# Designing a nanobody against an HTH_XRE antitoxin

The target is an antitoxin transcriptional regulator of the HTH_XRE superfamily.

Target sequence: MGKSINAKELIAKRYGKEGSKEREEFRENAFSYYFGEIIKNRRKELHMSQENLAQKVGKKRPYISRIENGEDIRLSNFSLLANALGLSIQLTAE

Starting nanobody, numbered sequentially along the chain: EVQLVESGGGLVQPGRSLTLSCAASGFLVKYHLVGWYRQAPGKQRELVAAIGKKITISADSVKGRFTISRDNAKNSIYLQMNSLRPEDTALYYCAKHSRPSDGPGDLKVYKYWGQGTQVTVSS

The two are predicted to dock like this:
């Protein structure tokens, strides 16, 4: 009994079908790289060191480094860092 | 073959409005973080606004004046710019951010850029 598995089926098995809770978690985890990139680039635009940002938000420099490298981050923590960098976050209607 | 084509720029007086459009091909804007950056003469390119699945992000300098939006059917994003000021003068770029799901060997790809559309706010 052999069925060929295409790329969409393999992704569905690993990360869930399109629209499922598992697929949504997969997409949200991928956004950690977007968030890290935004934090890093904005910090550099403002000529801030990682240490300066850490102190401003009451964190340690290694925390900033991990977030900028794409570690998973809760939306509330992203908002804290973004606000410290002169960025505002708003919820969108889907 | 990701492509981003900006339009809608122009010369306008302070206090006026413009709508920038970005038509995307080669990917679906619904599934990606897409946004607007701008670069004024002598300055670094800076984030203006971005739109993702659940949130929008905007620079505080444009908060309340600029609104980013998305039309999934036209595979496009827009920047509504109201109450324009001379300091908003810049070349405006549409950008797609990379993510790991774009390909397993694709770790160096971080942004795709359009050619830009000029916005000039002047008396």
């Amino acid at each position: 009994m052999g069925k060929s598995i295409n790329a969409k089926e393999l992704i569905a098995k690993r990360y869930g079908k399109e629209g499922s809770k598992e697929r949504e978690e997969f997409r949200e985890n991928a956004f950690s790289y977007y968030f890290g990139e935004i934090i890093k680039n904005r910090r550099k635009e403002l000529h801030m060191s990682q240490e300066n940002l850490a102190q401003k938000v009451g964190k340690k420099r290694p925390y900033i480094s991990r977030i900028e490298n794409g570690e998973d981050i809760r939306l509330s923590n992203f908002s804290l860092l973004a606000n410290a960098l002169g960025l505002s976050i708003q919820l969108t209607a889907e | 073959e990701v492509q981003l084509v900006e339009s809608g720029g122009g010369l306008v007086q302070p206090g006026r409005s413009l709508t920038l459009s970005c038509a995307a091909s080669g990917f679906l804007v619904k599934y990606h973080l897409v946004g607007w950056y701008r670069q004024a003469p002598g300055k670094q390119r800076e984030l203006v606004a971005a739109i993702g699945k659940k949130i929008t992000i905007s620079a505080d300098s444009v908060k309340g004046r600029f609104t980013i939006s998305r039309d999934n059917a036209k595979n496009s994003i827009y920047l509504q710019m109201n109450s324009l000021r001379p300091e908003d003068t810049a070349l405006y770029y549409c950008a797609k951010h990379s993510r790991p799901s774009d390909g397993p060997g694709d770790l160096k790809v971080y942004k795709y850029w359009g050619q830009g559309t000029q916005v000039t706010v002047s008396s």

All structures and effects on binding are computed predictions, not measurements.

## 1. How does the nanobody fare with glycine in place of Leu33, asparagine in place of Thr56 and valine in place of Ile57?

Prediction: It ranks far worse than the template (the best design so far, here the starting nanobody). Glycine gives up packing against target Tyr34 and Ile38, valine loses target Ile89, and the pose shifts. Asparagine preserves the backbone hydrogen bond to target Gln90.

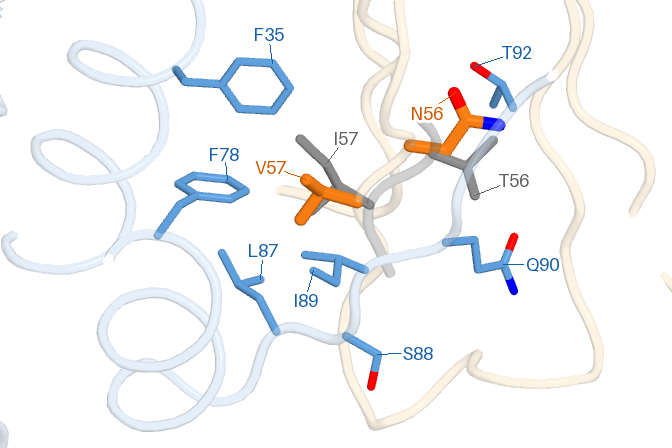
Valine in place of Ile57 and asparagine in place of Thr56, with old side chains gray, new ones orange and target residues, including Ile89 and Gln90, blue. The close-ups each come from a single predicted structure, whose polar contacts are dashed; a bond that most other predictions lack is treated as absent in the text.

## 2. What about asparagine in place of Tyr31, arginine in place of Leu33 and threonine in place of Ser98?

Prediction: This variant ranks far worse and cannot be placed reliably on the target. Charged arginine may suit leucine's hydrophobic site poorly, but no dependable contacts show this.

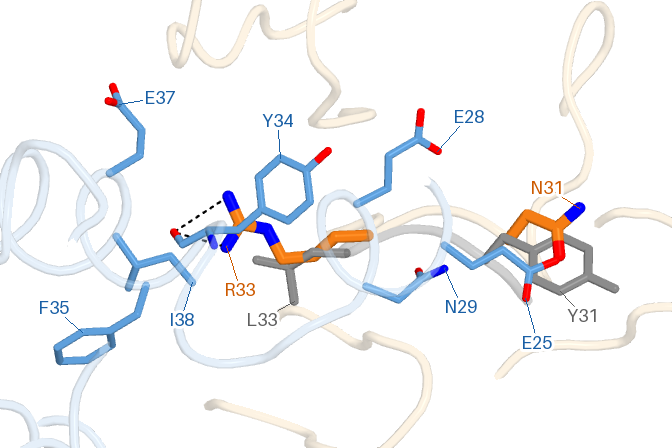
Substitutions to Arg33 and Asn31, with target Tyr34 and Ile38.

## 3. What follows from glycine in place of Leu33 and threonine in place of Ser98?

Prediction: The pair ranks worse. Packing against target Tyr34 and Ile38 again goes with the leucine, threonine finds no lasting contact, and the nanobody shifts.

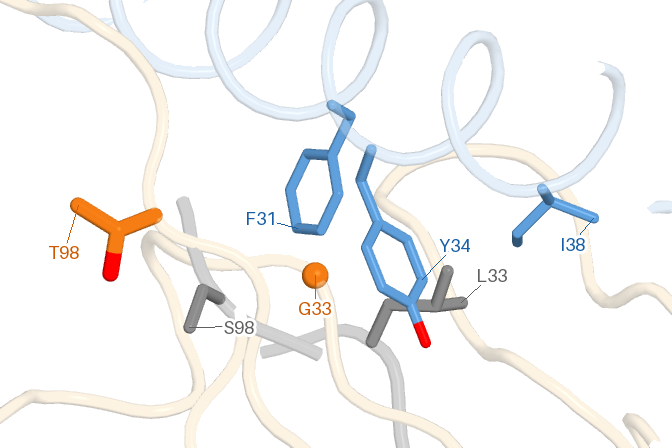
Substitutions to Gly33 and Thr98, with target Phe31, Tyr34 and Ile38.

## 4. What of isoleucine in place of Thr56, phenylalanine in place of Asp102 and asparagine in place of Asp106?

Prediction: The variant ranks better and becomes the template. Isoleucine keeps the backbone bond to target Gln90 and adds packing against Gln90 and Thr92, plausibly through its larger nonpolar surface. Neither CDR3 substitution makes steady contact, though removing their negative charges could also contribute.

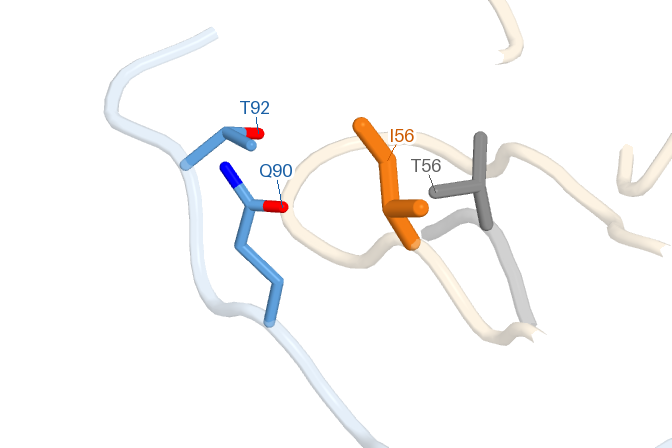
Isoleucine in place of Thr56, with target Gln90 and Thr92.

## 5. How do valine in place of Ile57 and leucine in place of Gly105 fare?

Prediction: Together they rank worse. Valine, one carbon smaller, no longer reaches target Phe78, suggesting an underfilled hydrophobic site. Leucine finds no stable partner.

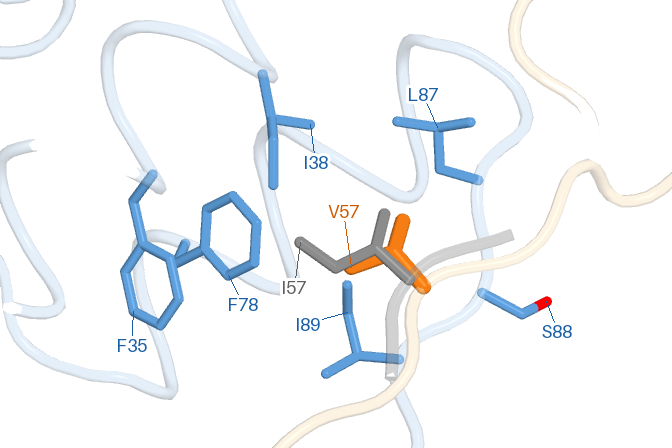
Valine in place of Ile57, with target Phe78, Leu87 and Ile89.

## 6. What about glycine in place of Lys54, tyrosine in place of Ser58 and serine in place of Leu107?

Prediction: The ranking is about the same, so the template stays. Backbone bonds to target Thr92 and Ser88 survive. Tyrosine adds packing against target Gln90, while serine gives up leucine's packing against target Tyr33.

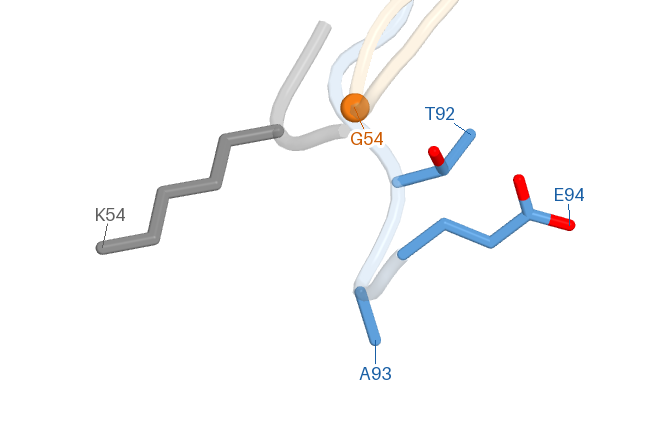
Glycine in place of Lys54, with target Thr92 and Glu94.

## 7. What comes of aspartate in place of Tyr31 and serine in place of Lys53?

Prediction: The variant ranks about level and is not kept. Aspartate forms salt bridges with target Arg23 and Arg27, perhaps offset by repulsion from target Glu18. Serine, like lysine, only grazes the target.

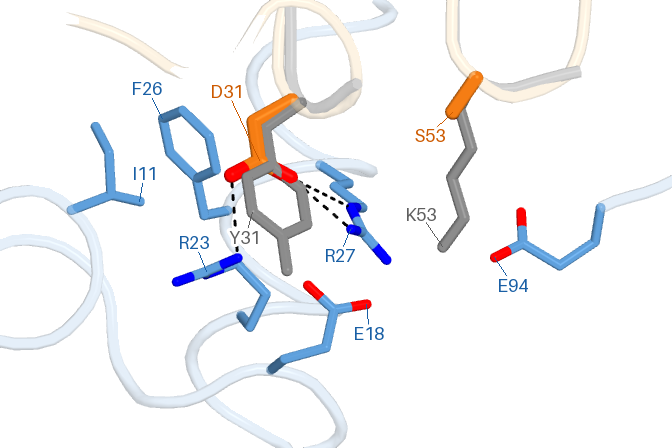
Substitutions to Asp31 and Ser53, with target Glu18, Arg23 and Arg27 and the old binder overlaid on the new pose.

## 8. What of arginine in place of Lys54, glycine in place of Ser98 and tryptophan in place of Phe102?

Prediction: The ranking is essentially unchanged, and the template stands. Arginine gains a salt bridge to target Glu94 and glycine a backbone bond to target Tyr34, while tryptophan stays unengaged. These contacts do not explain the absence of a gain.

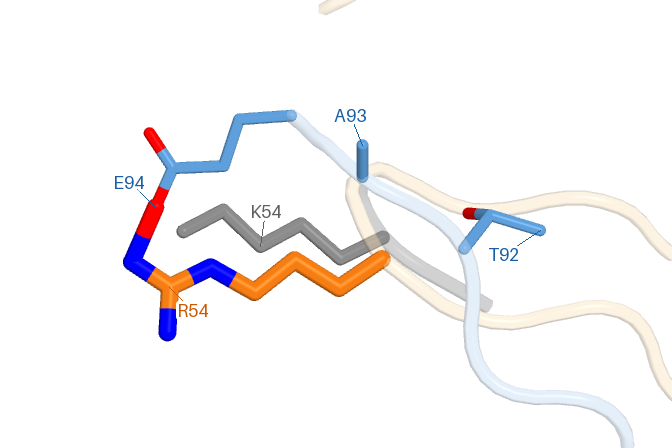
Arginine in place of Lys54, with target Thr92 and Glu94.

## 9. How do lysine in place of Tyr31 and tyrosine in place of Val109 fare?

Prediction: They rank better, and both carry forward. Valine lay against target Tyr34 and Glu37. Tyrosine spans target Gly36, Glu37 and Lys40 and hydrogen-bonds to the backbone of Glu37 and Glu68. Its ring and hydroxyl probably drive the gain, since binder position 31 has no steady contact before or after.

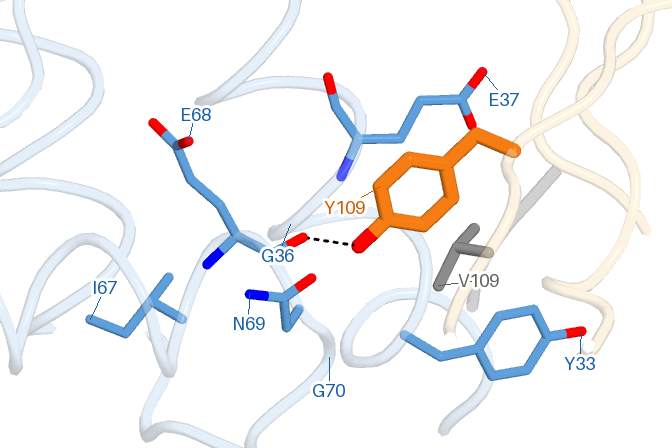
Tyrosine in place of Val109, with target Gly36, Glu37 and Glu68.

## 10. What follows from glycine in place of Lys54 and serine in place of Leu107?

Prediction: This pair ranks better and joins the template. Flexible glycine extends backbone pairing from target Thr92 to Glu94. Serine hydrogen-bonds with target Asn69, where leucine only packed. The same substitutions were neutral in variant 6, which had Tyr58 and lacked Lys31 and Tyr109, so their context appears to matter.

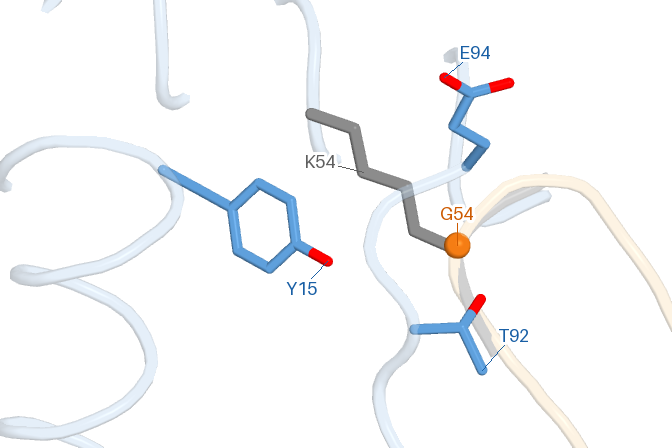
Glycine in place of Lys54, with target Tyr15, Thr92 and Glu94.

## 11. What about phenylalanine in place of Pro100 and leucine in place of Gly103?

Prediction: The result ranks worse. Proline's packing against target Tyr33 and Tyr34 disappears, as does glycine's backbone bond to target Asn69. Neither replacement settles against the target, so the original residues may help shape CDR3.

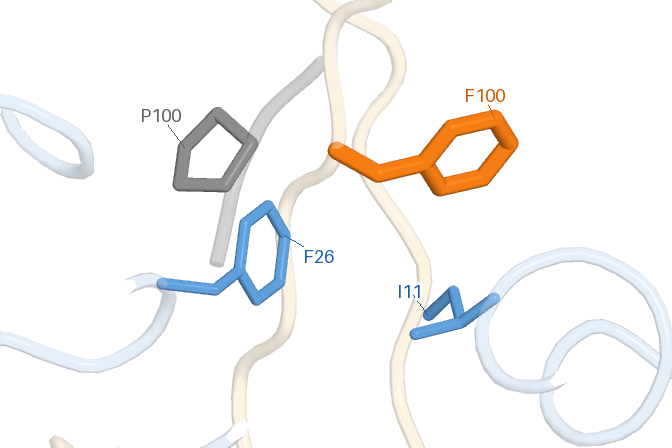
Phenylalanine in place of Pro100, with target Ile11 and Phe26 and the old binder overlaid.

## 12. What comes of histidine in place of Lys31, glutamine in place of Pro104 and asparagine in place of Tyr109?

Prediction: This combination ranks far worse. Asparagine bonds to target Tyr33 but loses tyrosine's packing and its bond to target Glu68. That is the likeliest cause, as the other replaced residues only brushed the target.

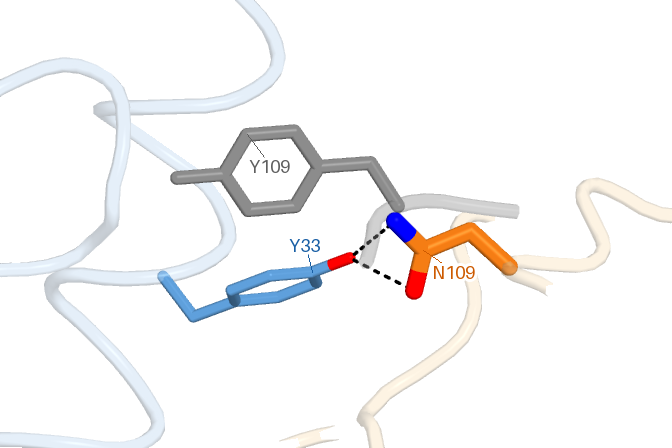
Asparagine in place of Tyr109, with target Tyr33 and the old binder overlaid.

## 13. What of tyrosine in place of His32, glycine in place of Leu33 and glycine in place of His97?

Prediction: The variant ranks far worse. Leucine covered target Phe31, Tyr34 and Ile38, while binder His97 packed and hydrogen-bonded with target Tyr34 and Glu37. None of the new residues holds a contact, and the pose moves.

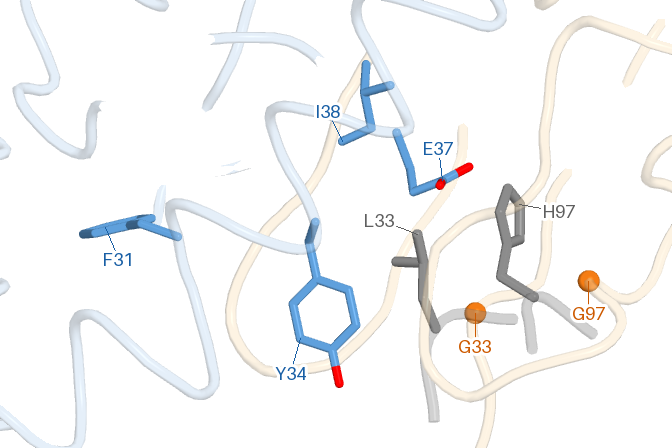
Substitutions to Gly33 and Gly97, with target Tyr34, Glu37 and Ile38.

## 14. How do glycine in place of Leu33 and serine in place of Lys53 fare?

Prediction: They rank far worse. Serine retains lysine's contact with target Phe31 and was tolerated in variant 7, which points to the loss of leucine's hydrophobic packing.

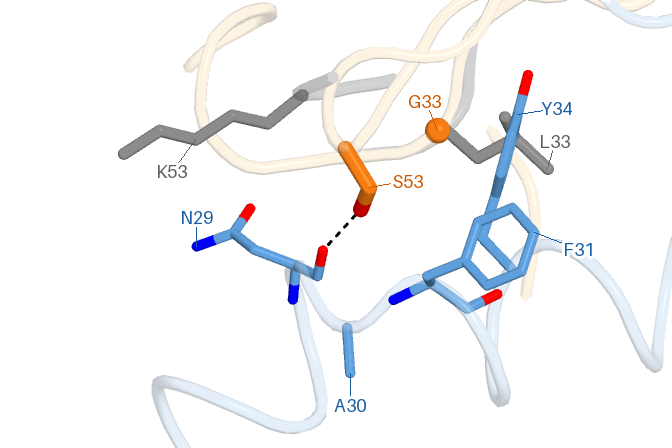
Substitutions to Ser53 and Gly33, with target Phe31 and Tyr34 and the old binder overlaid.

## 15. What follows from arginine in place of Ile56 and histidine in place of Ser58?

Prediction: The ranking holds roughly steady, and neither is kept. Backbone bonds to target Gln90 and Ser88 persist, and arginine rests against target Thr92 as isoleucine did. Pairing through the backbone probably explains this tolerance.

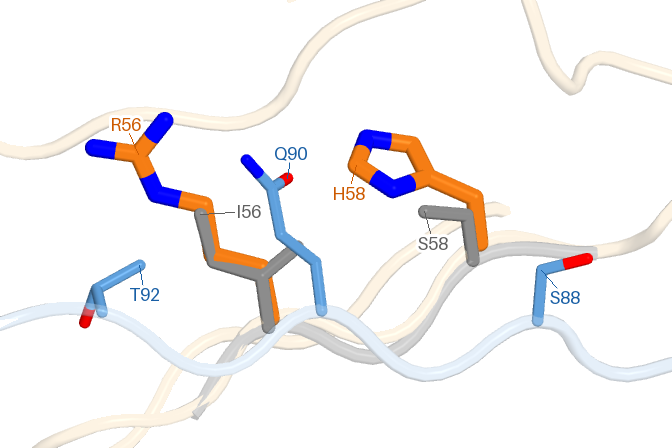
Substitutions to Arg56 and His58, with target Ser88, Gln90 and Thr92.

## 16. What about glycine in place of Ser98, leucine in place of Phe102 and phenylalanine in place of Tyr109?

Prediction: This set ranks far worse. Lacking a hydroxyl, phenylalanine still meets target Gly36 and Glu37 but loses Lys40 and the bond to Glu68. Leucine forfeits packing against target Tyr33 and Gly70, and glycine remains marginal, so the hydroxyl cannot take all the blame.

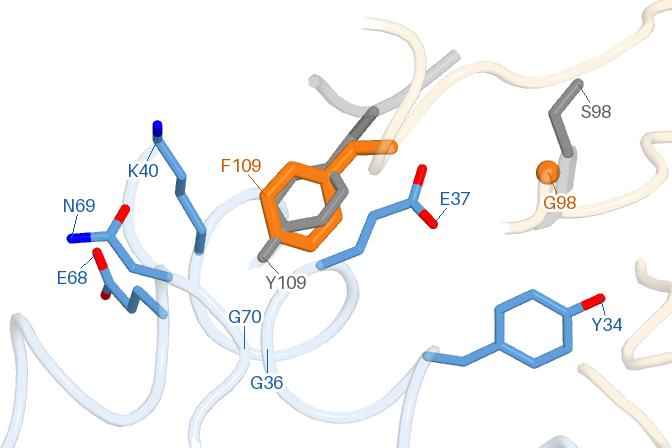
Substitutions to Phe109 and Gly98, with target Tyr34, Glu37 and Glu68.

## 17. What comes of leucine in place of Ser107 and threonine in place of Tyr109?

Prediction: The pair ranks worse. Leucine exchanges serine's hydrogen bonds with target Asn69 for packing alone. Threonine, apparently too short, keeps only target Glu37 among tyrosine's partners.

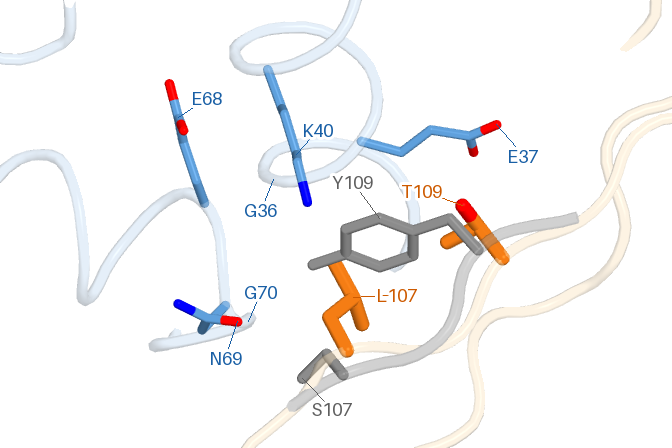
Substitutions to Thr109 and Leu107, with target Glu37, Glu68 and Asn69.

## 18. What of glycine in place of Leu33 and valine in place of Ile57?

Prediction: Together they rank far worse. Glycine merely skims target Tyr34. Where isoleucine reached target Ile38, Phe78, Leu87 and Ile89, valine retains only Leu87, probably leaving the hydrophobic surface poorly covered.

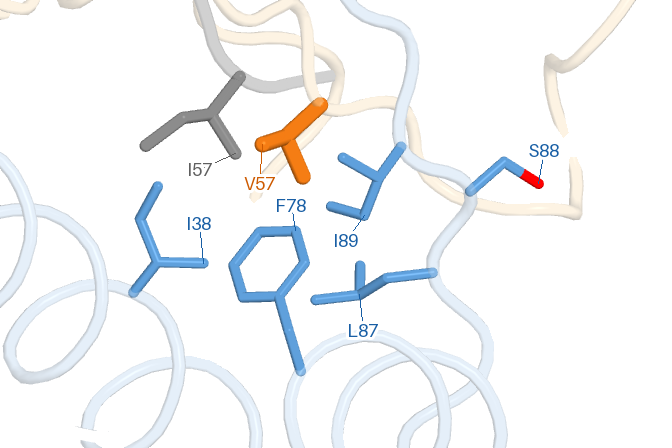
Valine in place of Ile57, with target Ile38, Phe78 and Leu87.

## 19. How do valine in place of Ile57 and asparagine in place of Tyr109 fare?

Prediction: This variant ranks far worse. Valine again keeps only target Leu87, and asparagine scarcely reaches target Glu37. Binder Phe102 and Ser107 also lose contacts, suggesting that the disruption spreads along CDR3.

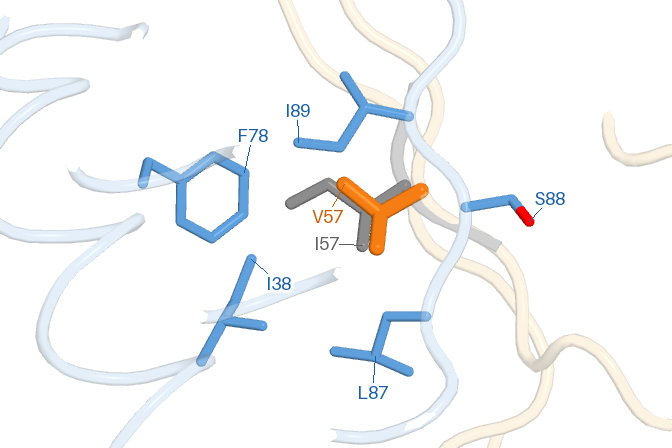
Valine in place of Ile57, with target Phe78, Leu87 and Ile89.

## What the predictions favor

Variant 10 is the best overall and ranks far better than the start, with a confidently predicted interface. It carries Lys31, Gly54, Ile56, Phe102, Asn106, Ser107 and Tyr109.

Final sequence: EVQLVESGGGLVQPGRSLTLSCAASGFLVKKHLVGWYRQAPGKQRELVAAIGKGIIISADSVKGRFTISRDNAKNSIYLQMNSLRPEDTALYYCAKHSRPSFGPGNSKYYKYWGQGTQVTVSS

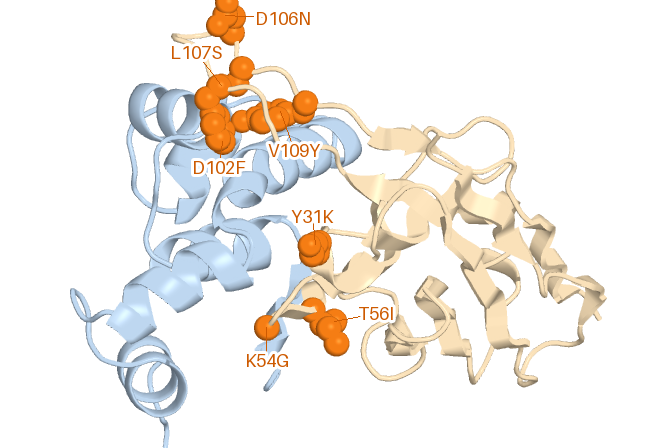
The final complex, with the target pale blue, the binder pale orange and side chains differing from the start as orange spheres.

The predictions favor substantial hydrophobic side chains at binder positions 33 and 57: leucine against target Phe31, Tyr34 and Ile38, and isoleucine against target Ile38, Phe78, Leu87 and Ile89. Binder positions 54, 56 and 58 pair with the target's backbone and accept more varied side chains.

In CDR3, the favored arrangement has Tyr109 reaching across the target helix to Glu68, small polar Ser107 bonding to target Asn69, and His97, Pro100 and Phe102 packing around target Tyr33 and Tyr34.

Every variant that replaces Leu33, Ile57 or Tyr109 ranks worse, although no substitution is tested alone. The predictions therefore argue against shrinking these residues or putting bulky side chains at both 100 and 103, and they show no clear reward for new salt bridges from binder positions 31 or 54.